# Redesigning a nanobody against GlpE

The target is the thiosulfate sulfurtransferase GlpE from Alphaproteobacteria.

Target sequence: MQIYQNSEITVHQLNELREEDKKIQILDVREDTERDHAHIKKSIHIKLNEITRRLTELDKNRNIFVMCHTGTRSHTVVKWLKSQGYHHSVNVLGGIDAWAALIDRSIRRY

Starting nanobody, numbered sequentially along the chain: QVQLVESGGGLVQAGGSLRLSCAASGFTFGIEAMAWFRRAPGKEREFVAAIILDVGVKFYTDSVKGRFTISRDHAKNTVSLQMNSLRPEDTAVYYCAARMNDYDGRTVLEYWGQGTRVTVSA

Co-folded model of the target and the binder:
Amino acid sequence: MQIYQNSEITVHQLNELREEDKKIQILDVREDTERDHAHIKKSIHIKLNEITRRLTELDKNRNIFVMCHTGTRSHTVVKWLKSQGYHHSVNVLGGIDAWAALIDRSIRRY
Amino acid sequence: QVQLVESGGGLVQAGGSLRLSCAASGFTFGIEAMAWFRRAPGKEREFVAAIILDVGVKFYTDSVKGRFTISRDHAKNTVSLQMNSLRPEDTAVYYCAARMNDYDGRTVLEYWGQGTRVTVSA
Repeated sequence: MQIYQNSEITVHQLNELREEDKKIQILDVREDTERDHAHIKKSIHIKLNEITRRLTELDKNRNIFVMCHTGTRSHTVVKWLKSQGYHHSVNVLGGIDAWAALIDRSIRRY
Repeated sequence: QVQLVESGGGLVQAGGSLRLSCAASGFTFGIEAMAWFRRAPGKEREFVAAIILDVGVKFYTDSVKGRFTISRDHAKNTVSLQMNSLRPEDTAVYYCAARMNDYDGRTVLEYWGQGTRVTVSA
């Protein structure tokens, strides 16, 4: 079980893990309009106002890489998830914006 | 020059109420989230509540849900924590935290206040 320092990961590190394990949990906590604009394929979408009632959709025993637009909303979600016993929650630094800029340029930025 | 200042702590009997405030100043970027943490004597700091300011979504740890309410003051970058039905186990130093991206949008910046003490007597 991998523990990430300060519960953070870069988009480059996330991309390497995703290439090694196609079943990693990437949680997108953005609003519907943001998700409809662009998203990472096969990521799990749970809006902020739904996450508290939909926690059981996440595998608590595996890393959960939490993503928003630029990393601030998801940073807060990670702190809360840990308080809920989801100790393997990790914030994606720079969010989907960094992913679009550095990993997959086909994703539209906003 | 960046500051978070907590206020409103004090001594209160069990079953009572307190309202904490956290005022943020000196920030040049928009604050995106604010949160309360607490540290009880001999324990690690724990998450209490947070609000995502642009959408107003609130999060609470289980032990305070239904008793504590986080809210924002529309006039300023200020949040409050209304604490009702207080219990001795709520005794702690309460810390405000603010979160934002830097101007490049690639780093989550996190700032902390110095804390305000809350003591709940039996």

All structures and binding outcomes here are computed predictions, not laboratory measurements.

## 1. V57G/F59M/N101F

Q: How does the nanobody fare with V57G/F59M/N101F?

A: This candidate scores far below the starting design, our first reference. Originally, binder V57 rests against target L48 and N49, binder F59 against target I51, T52 and W80, and binder N101 hydrogen-bonds to target T70 and T72. Glycine has no side chain and a phenylalanine ring cannot make those bonds, which may explain the drop. No reliable pose emerges to confirm it.

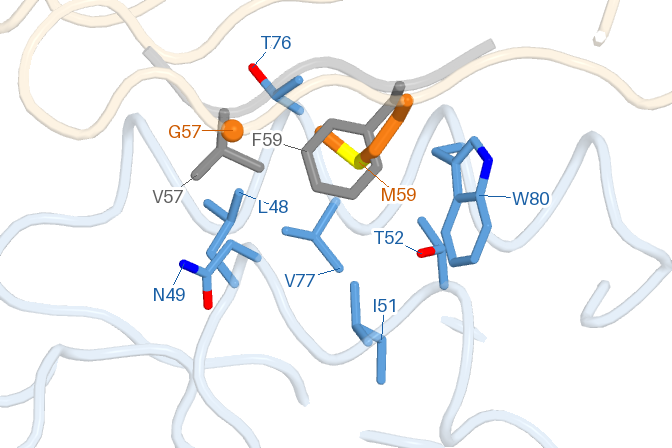
Binder F59M and V57G near target L48, N49 and W80, with old side chains gray, new ones orange and target residues blue. Here and below, any dashes link polar atoms that lie close in one sampled model; only those that persist from model to model count as bonds in the text.

## 2. E32S/F59I/V108Y

Q: What happens with E32S/F59I/V108Y?

A: The result is far below the reference, and the binder's placement is uncertain. The replacements alter binder E32, which hydrogen-bonds to target T72, binder V108, which lies against target G71 and T72, and the ring beside target W80. Any of the three could be responsible.

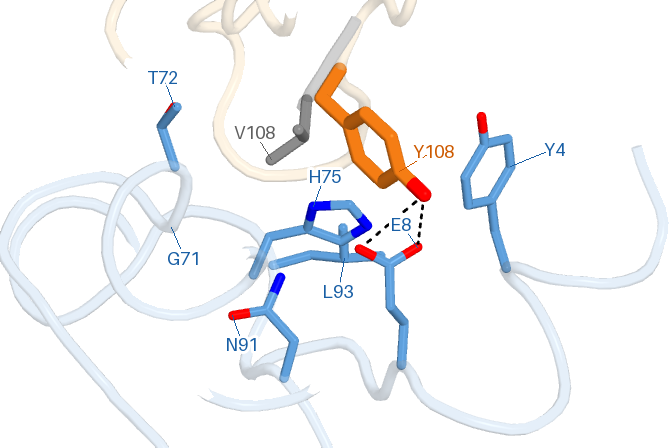
Binder V108Y with target G71, T72 and H75.

## 3. E32T/N101T/E110H

Q: Where does E32T/N101T/E110H land?

A: It scores below the reference. Binder T32 still touches target T72, but both threonines lose their predecessors' hydrogen bonds to the target's T70/T72 patch. In a shifted pose, binder H110 bonds to target H75, binder R99 bonds to the backbone of target G71, and binder F59 reaches target T76. These gains apparently do not cover the losses.

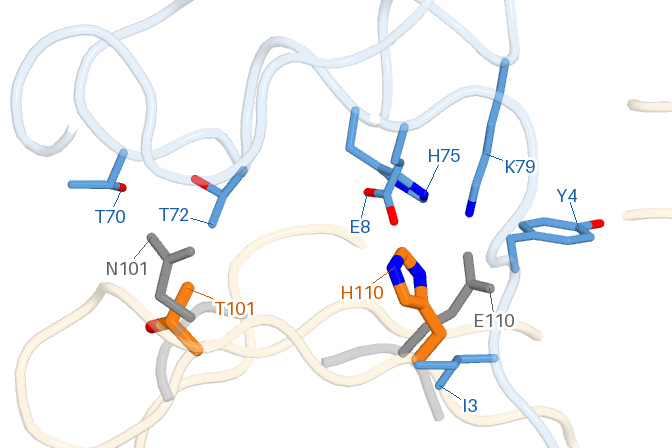
Binder E110H and N101T with target T70, T72, H75 and K79.

## 4. V57L/G105S/V108I

Q: What is the effect of V57L/G105S/V108I?

A: The candidate falls far below the reference, without a dependable pose. Each replacement enlarges a binder residue already at the surface: V57 by target L48 and N49, G105 grazing target T70 and G94, and V108 by target G71 and T72. Room may be limited at one or more of these sites.

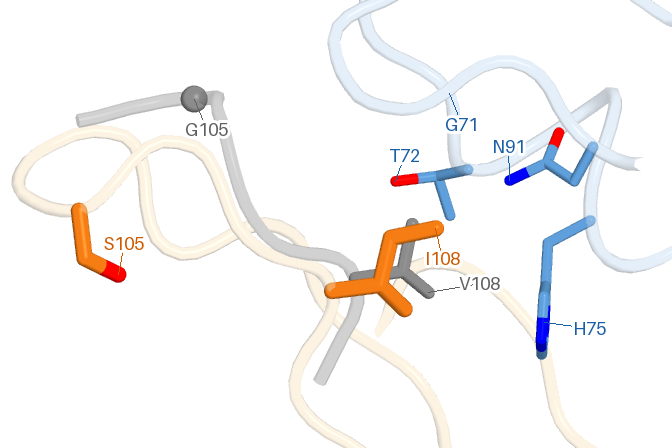
Binder V108I and G105S with target G71, T72, H75 and N91.

## 5. F59G/R99Q

Q: How does F59G/R99Q compare?

A: It scores far below the reference. Glycine deletes the ring that covers target I51, T52 and W80, while glutamine shortens the side chain that hydrogen-bonds to target H75. Lost packing is a plausible cause, though the new complex is too uncertain to interpret.

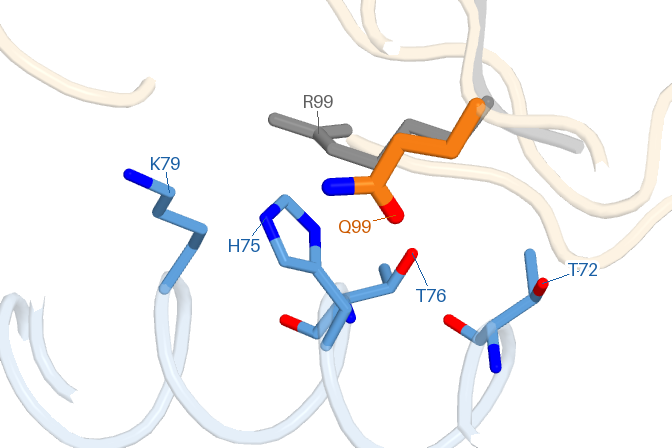
Binder R99Q, laid onto the reference pose, near target H75, T76 and K79.

## 6. R99W/N101Y/E110D

Q: What does R99W/N101Y/E110D, all in the CDR3 loop, do?

A: It scores far above the starting design and becomes the reference, so later candidates carry all three replacements.

Where binder R99 engages only target H75, the broad ring of W99 spans target H75, T76 and K79 and hydrogen-bonds to T76. Binder Y101 gives up asparagine's bond to target T72, but lies against both T70 and T72 and bonds to T70's side chain and backbone. Binder E110 only brushes target H75, whereas the shorter D110 hydrogen-bonds to it and forms a salt bridge with target K79.

Elsewhere, binder F59 gains target T76, and binder R106 no longer sits close to the similarly positive target R109. Rings that both pack and hydrogen-bond seem to suit this polar surface, but no single replacement can take the credit.

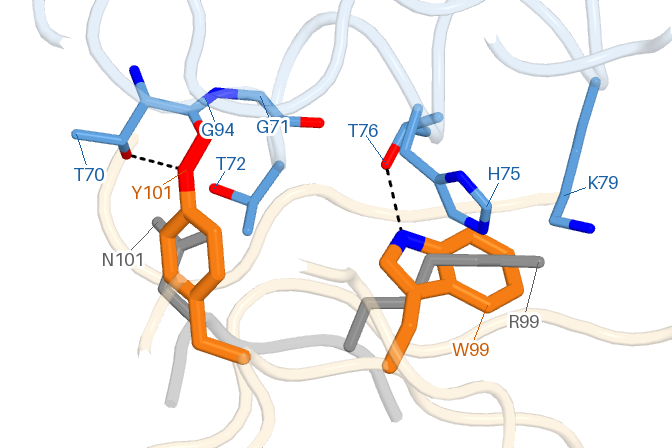
Binder R99W and N101Y with target T70, T72, H75, T76 and K79.

## 7. E32L/I52D

Q: How does the new reference respond to E32L/I52D?

A: This pair scores far below it. Binder L32 keeps contact with target T72 but loses the hydrogen bond. Binder I52 touches target L48, R73 and T76, while D52 retains only L48, and putting a charge in that packed site is probably costly. Binder V108 also loses target T72.

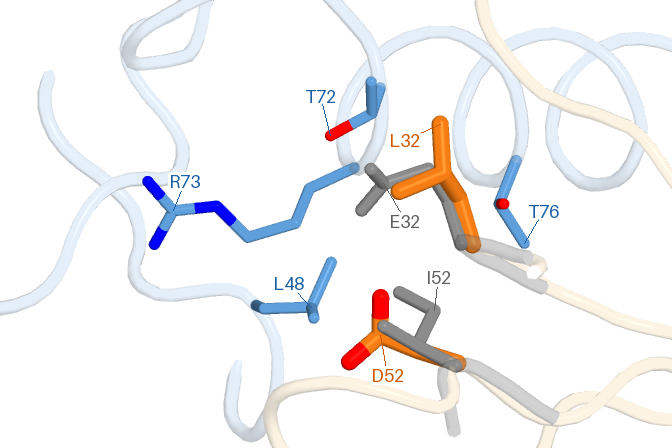
Binder I52D and E32L with target L48, T72, R73 and T76.

## 8. F59E/D110T

Q: What comes of F59E/D110T?

A: The candidate lands far below the reference and cannot be placed with confidence. Glutamate brings a charge to the position facing hydrophobic target I51 and W80, and threonine removes the charge that pairs with target K79. Both changes could hurt.

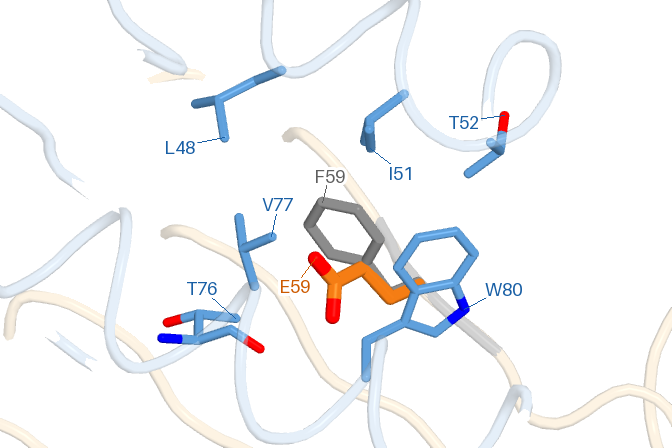
Binder F59E, laid onto the reference pose, near target I51, T52 and W80.

## 9. E32Y/A33V

Q: How does E32Y/A33V, in CDR1, fare?

A: It scores far below the reference. Binder V33 makes fuller contact with target T76 than alanine does. However, binder Y32 meets target T72 without glutamate's hydrogen bond, and binder V108 loses that threonine too. Added bulk seems a poor substitute for the original arrangement.

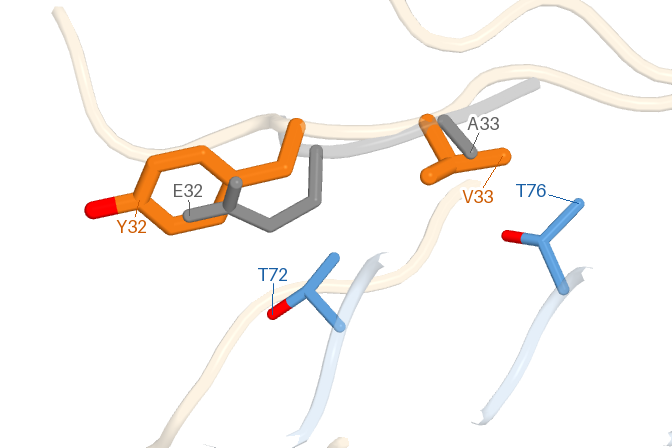
Binder E32Y and A33V with target T72 and T76.

## 10. V57F/W99H/V108Q

Q: Where does V57F/W99H/V108Q score?

A: Far below the reference. Binder F57 adds target N49 to its L48 contact, but the smaller H99 holds only target H75, giving up T76 and K79. Binder Q108 leaves target T72 and H75 to bond with the backbone of G71. Reduced coverage of the target helix may outweigh the new contacts.

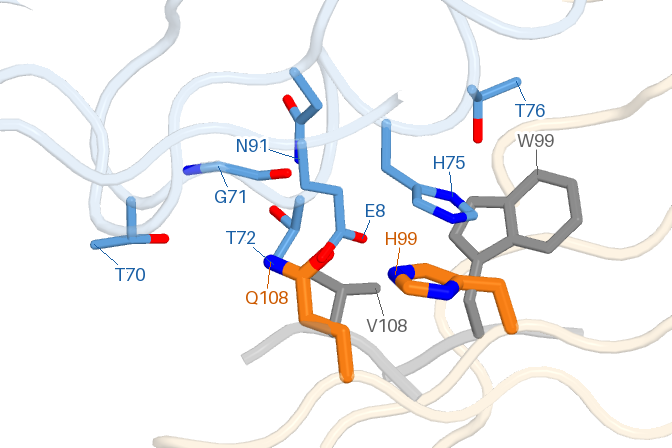
Binder V108Q and W99H with target G71, T72, H75 and T76.

## 11. A50L/W99S/R106K

Q: What happens with A50L/W99S/R106K?

A: The result is far below the reference, with no trustworthy pose. In the reference, binder A50 and R106 only graze target T76 and L93, respectively. Serine is too small to span target H75, T76 and K79 as tryptophan does, making it a natural suspect, although leucine could also crowd the interface.

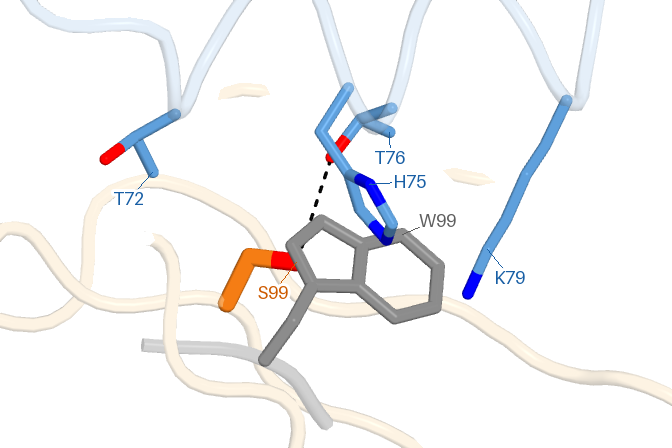
Binder W99S with target T72, H75, T76 and K79.

## 12. F59I/V108L

Q: What is the effect of F59I/V108L?

A: The candidate drops far below the reference. Binder I59 keeps target W80 and picks up L48, but loses I51, T52 and T76. Binder L108 and Y101 both lose packing against target T72, and binder F47 parts from target S83. The hydrogen bond to target Q84 passes from binder D62 to T61, and binder K65 gains one to target T52. Both replacements remain hydrophobic, suggesting that shape matters too.

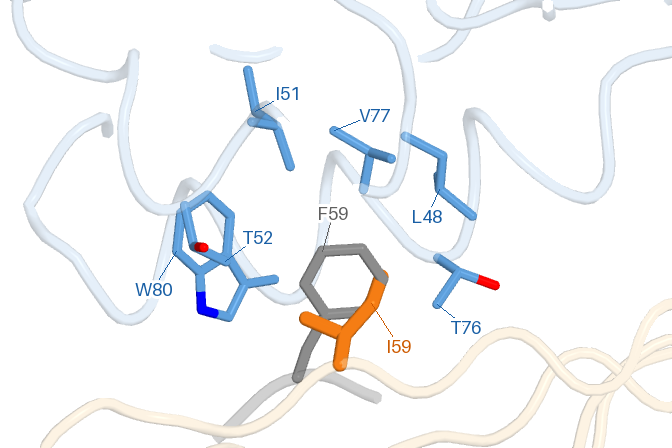
Binder F59I with target L48, I51, T52, T76 and W80.

## 13. V57I/F59I

Q: How does V57I/F59I compare?

A: It scores far below the reference. Binder I57 touches target L48 just as valine does, while I59 keeps only target W80. Binder F47 again loses target S83, binder D62 its bond to target Q84, and binder Y101 its packing against target T72. The losses shared with candidate 12 point toward F59I, though it is never tested alone.

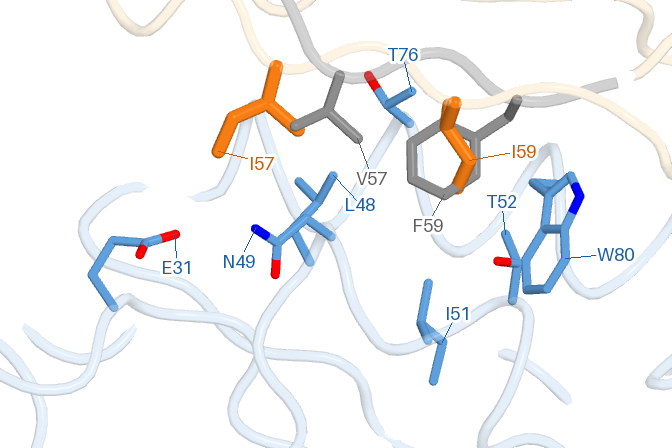
Binder F59I and V57I with target L48, I51, T52 and W80.

## 14. I52Y/Y101T/V108N

Q: What does I52Y/Y101T/V108N do?

A: It comes in far below the reference and adopts a different pose. Binder Y52 leaves target L48, R73 and T76 for a patch including V11, L93 and L102. Binder T101 merely skims target E16, and binder N108 moves to target Y4, N6 and Q13. New hydrogen bonds form, but the relocation suggests that the trio fits the original site poorly.

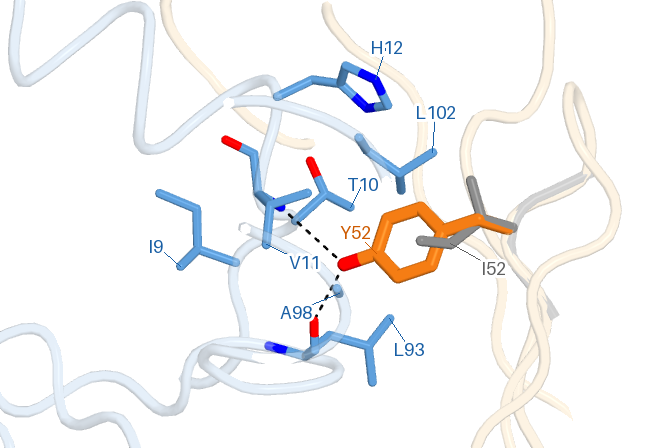
Binder I52Y near target V11, L93 and L102, with the old binder laid onto the new pose.

## 15. F59I/V108M/D110S

Q: Where does F59I/V108M/D110S land?

A: It scores far below the reference, and its position on the target is unresolved. It removes the ring beside target W80, lengthens the side chain facing target T72 and H75, and takes away the salt-bridge partner of target K79. Their separate costs are unknown.

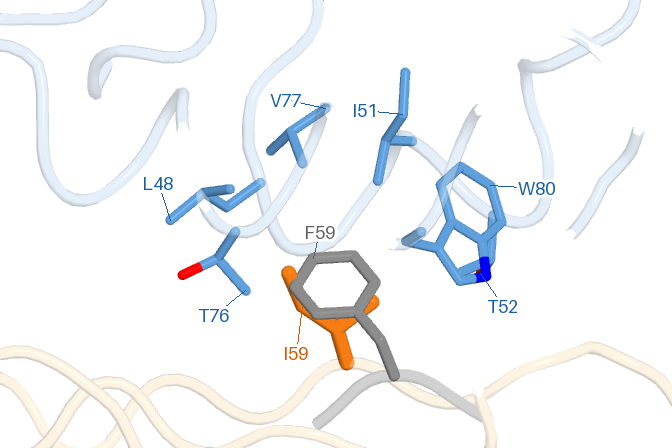
Binder F59I among target I51, T52, T76 and W80.

## 16. D102N/D104R

Q: What comes of D102N/D104R?

A: This candidate scores above the reference and takes its place. Neither binder position has a consistent target contact before or after, and binder R106 returns to the vicinity of positive target R109, so the contacts do not explain the gain. Removing two negative charges and adding a positive one might alter the loop's shape or its longer-range electrostatics.

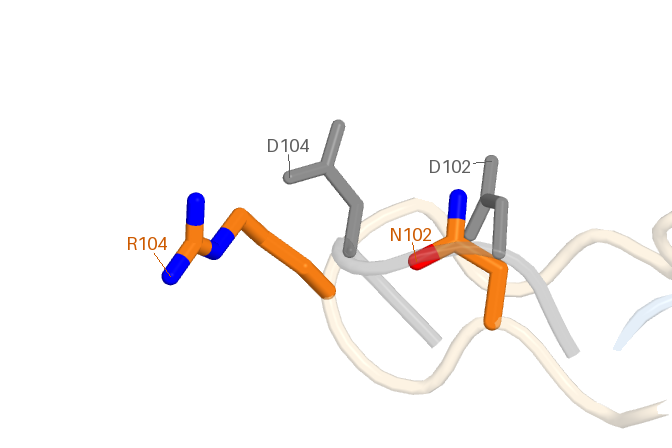
Binder D102N and D104R, with no target residue close enough to draw.

## What GlpE wants from a binder

The best design is candidate 16, which carries R99W/N101Y/D102N/D104R/E110D. It scores far above the start and has a confidently predicted interface.

Final sequence: QVQLVESGGGLVQAGGSLRLSCAASGFTFGIEAMAWFRRAPGKEREFVAAIILDVGVKFYTDSVKGRFTISRDHAKNTVSLQMNSLRPEDTAVYYCAAWMYNYRGRTVLDYWGQGTRVTVSA

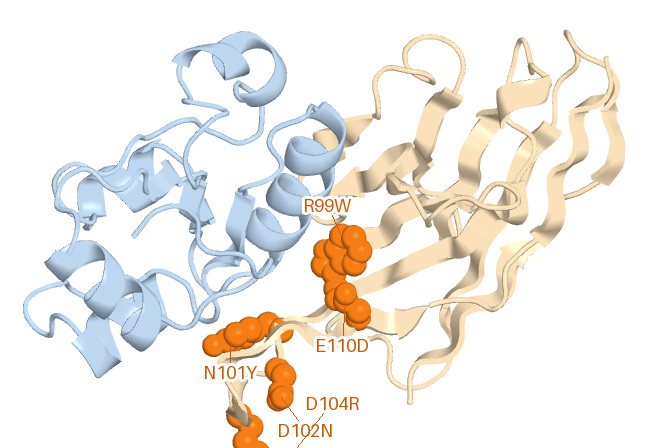
The final complex, with the target pale blue, the binder pale orange and side chains that differ from the start as orange spheres.

The predictions favor a binder that covers the target helix from T72 to Q84 and its neighboring loops. Because replacements always come in groups, preferences at single positions are inferences.

In CDR3, the favored combination is tryptophan at 99 across target H75, T76 and K79, tyrosine at 101 beside target T70, and a short acid at 110 pairing with target H75 and K79. In the final model, binder Y101 rests against target T70 and G94 without its earlier hydrogen bonds, so those may be dispensable. Asparagine at binder 102 with arginine at 104 is also favored, despite making no steady contact.

Several original binder residues appear worth keeping: aromatic F59 against target I51, T52, T76 and W80, hydrophobic I52 against target L48, R73 and T76, E32 hydrogen-bonding to target T72, and compact valines at 57 and 108. The binder's framework contributes too, with F37 and F47 against target K79, and Y60 and D62 bonding to target W80 and Q84, respectively.

The predictions disfavor candidates that remove the ring at binder 59, shrink W99, put an acid at 52 or 59, or neutralize E32 or D110. Even modest enlargements of the two valines appear only in candidates that score far below their reference.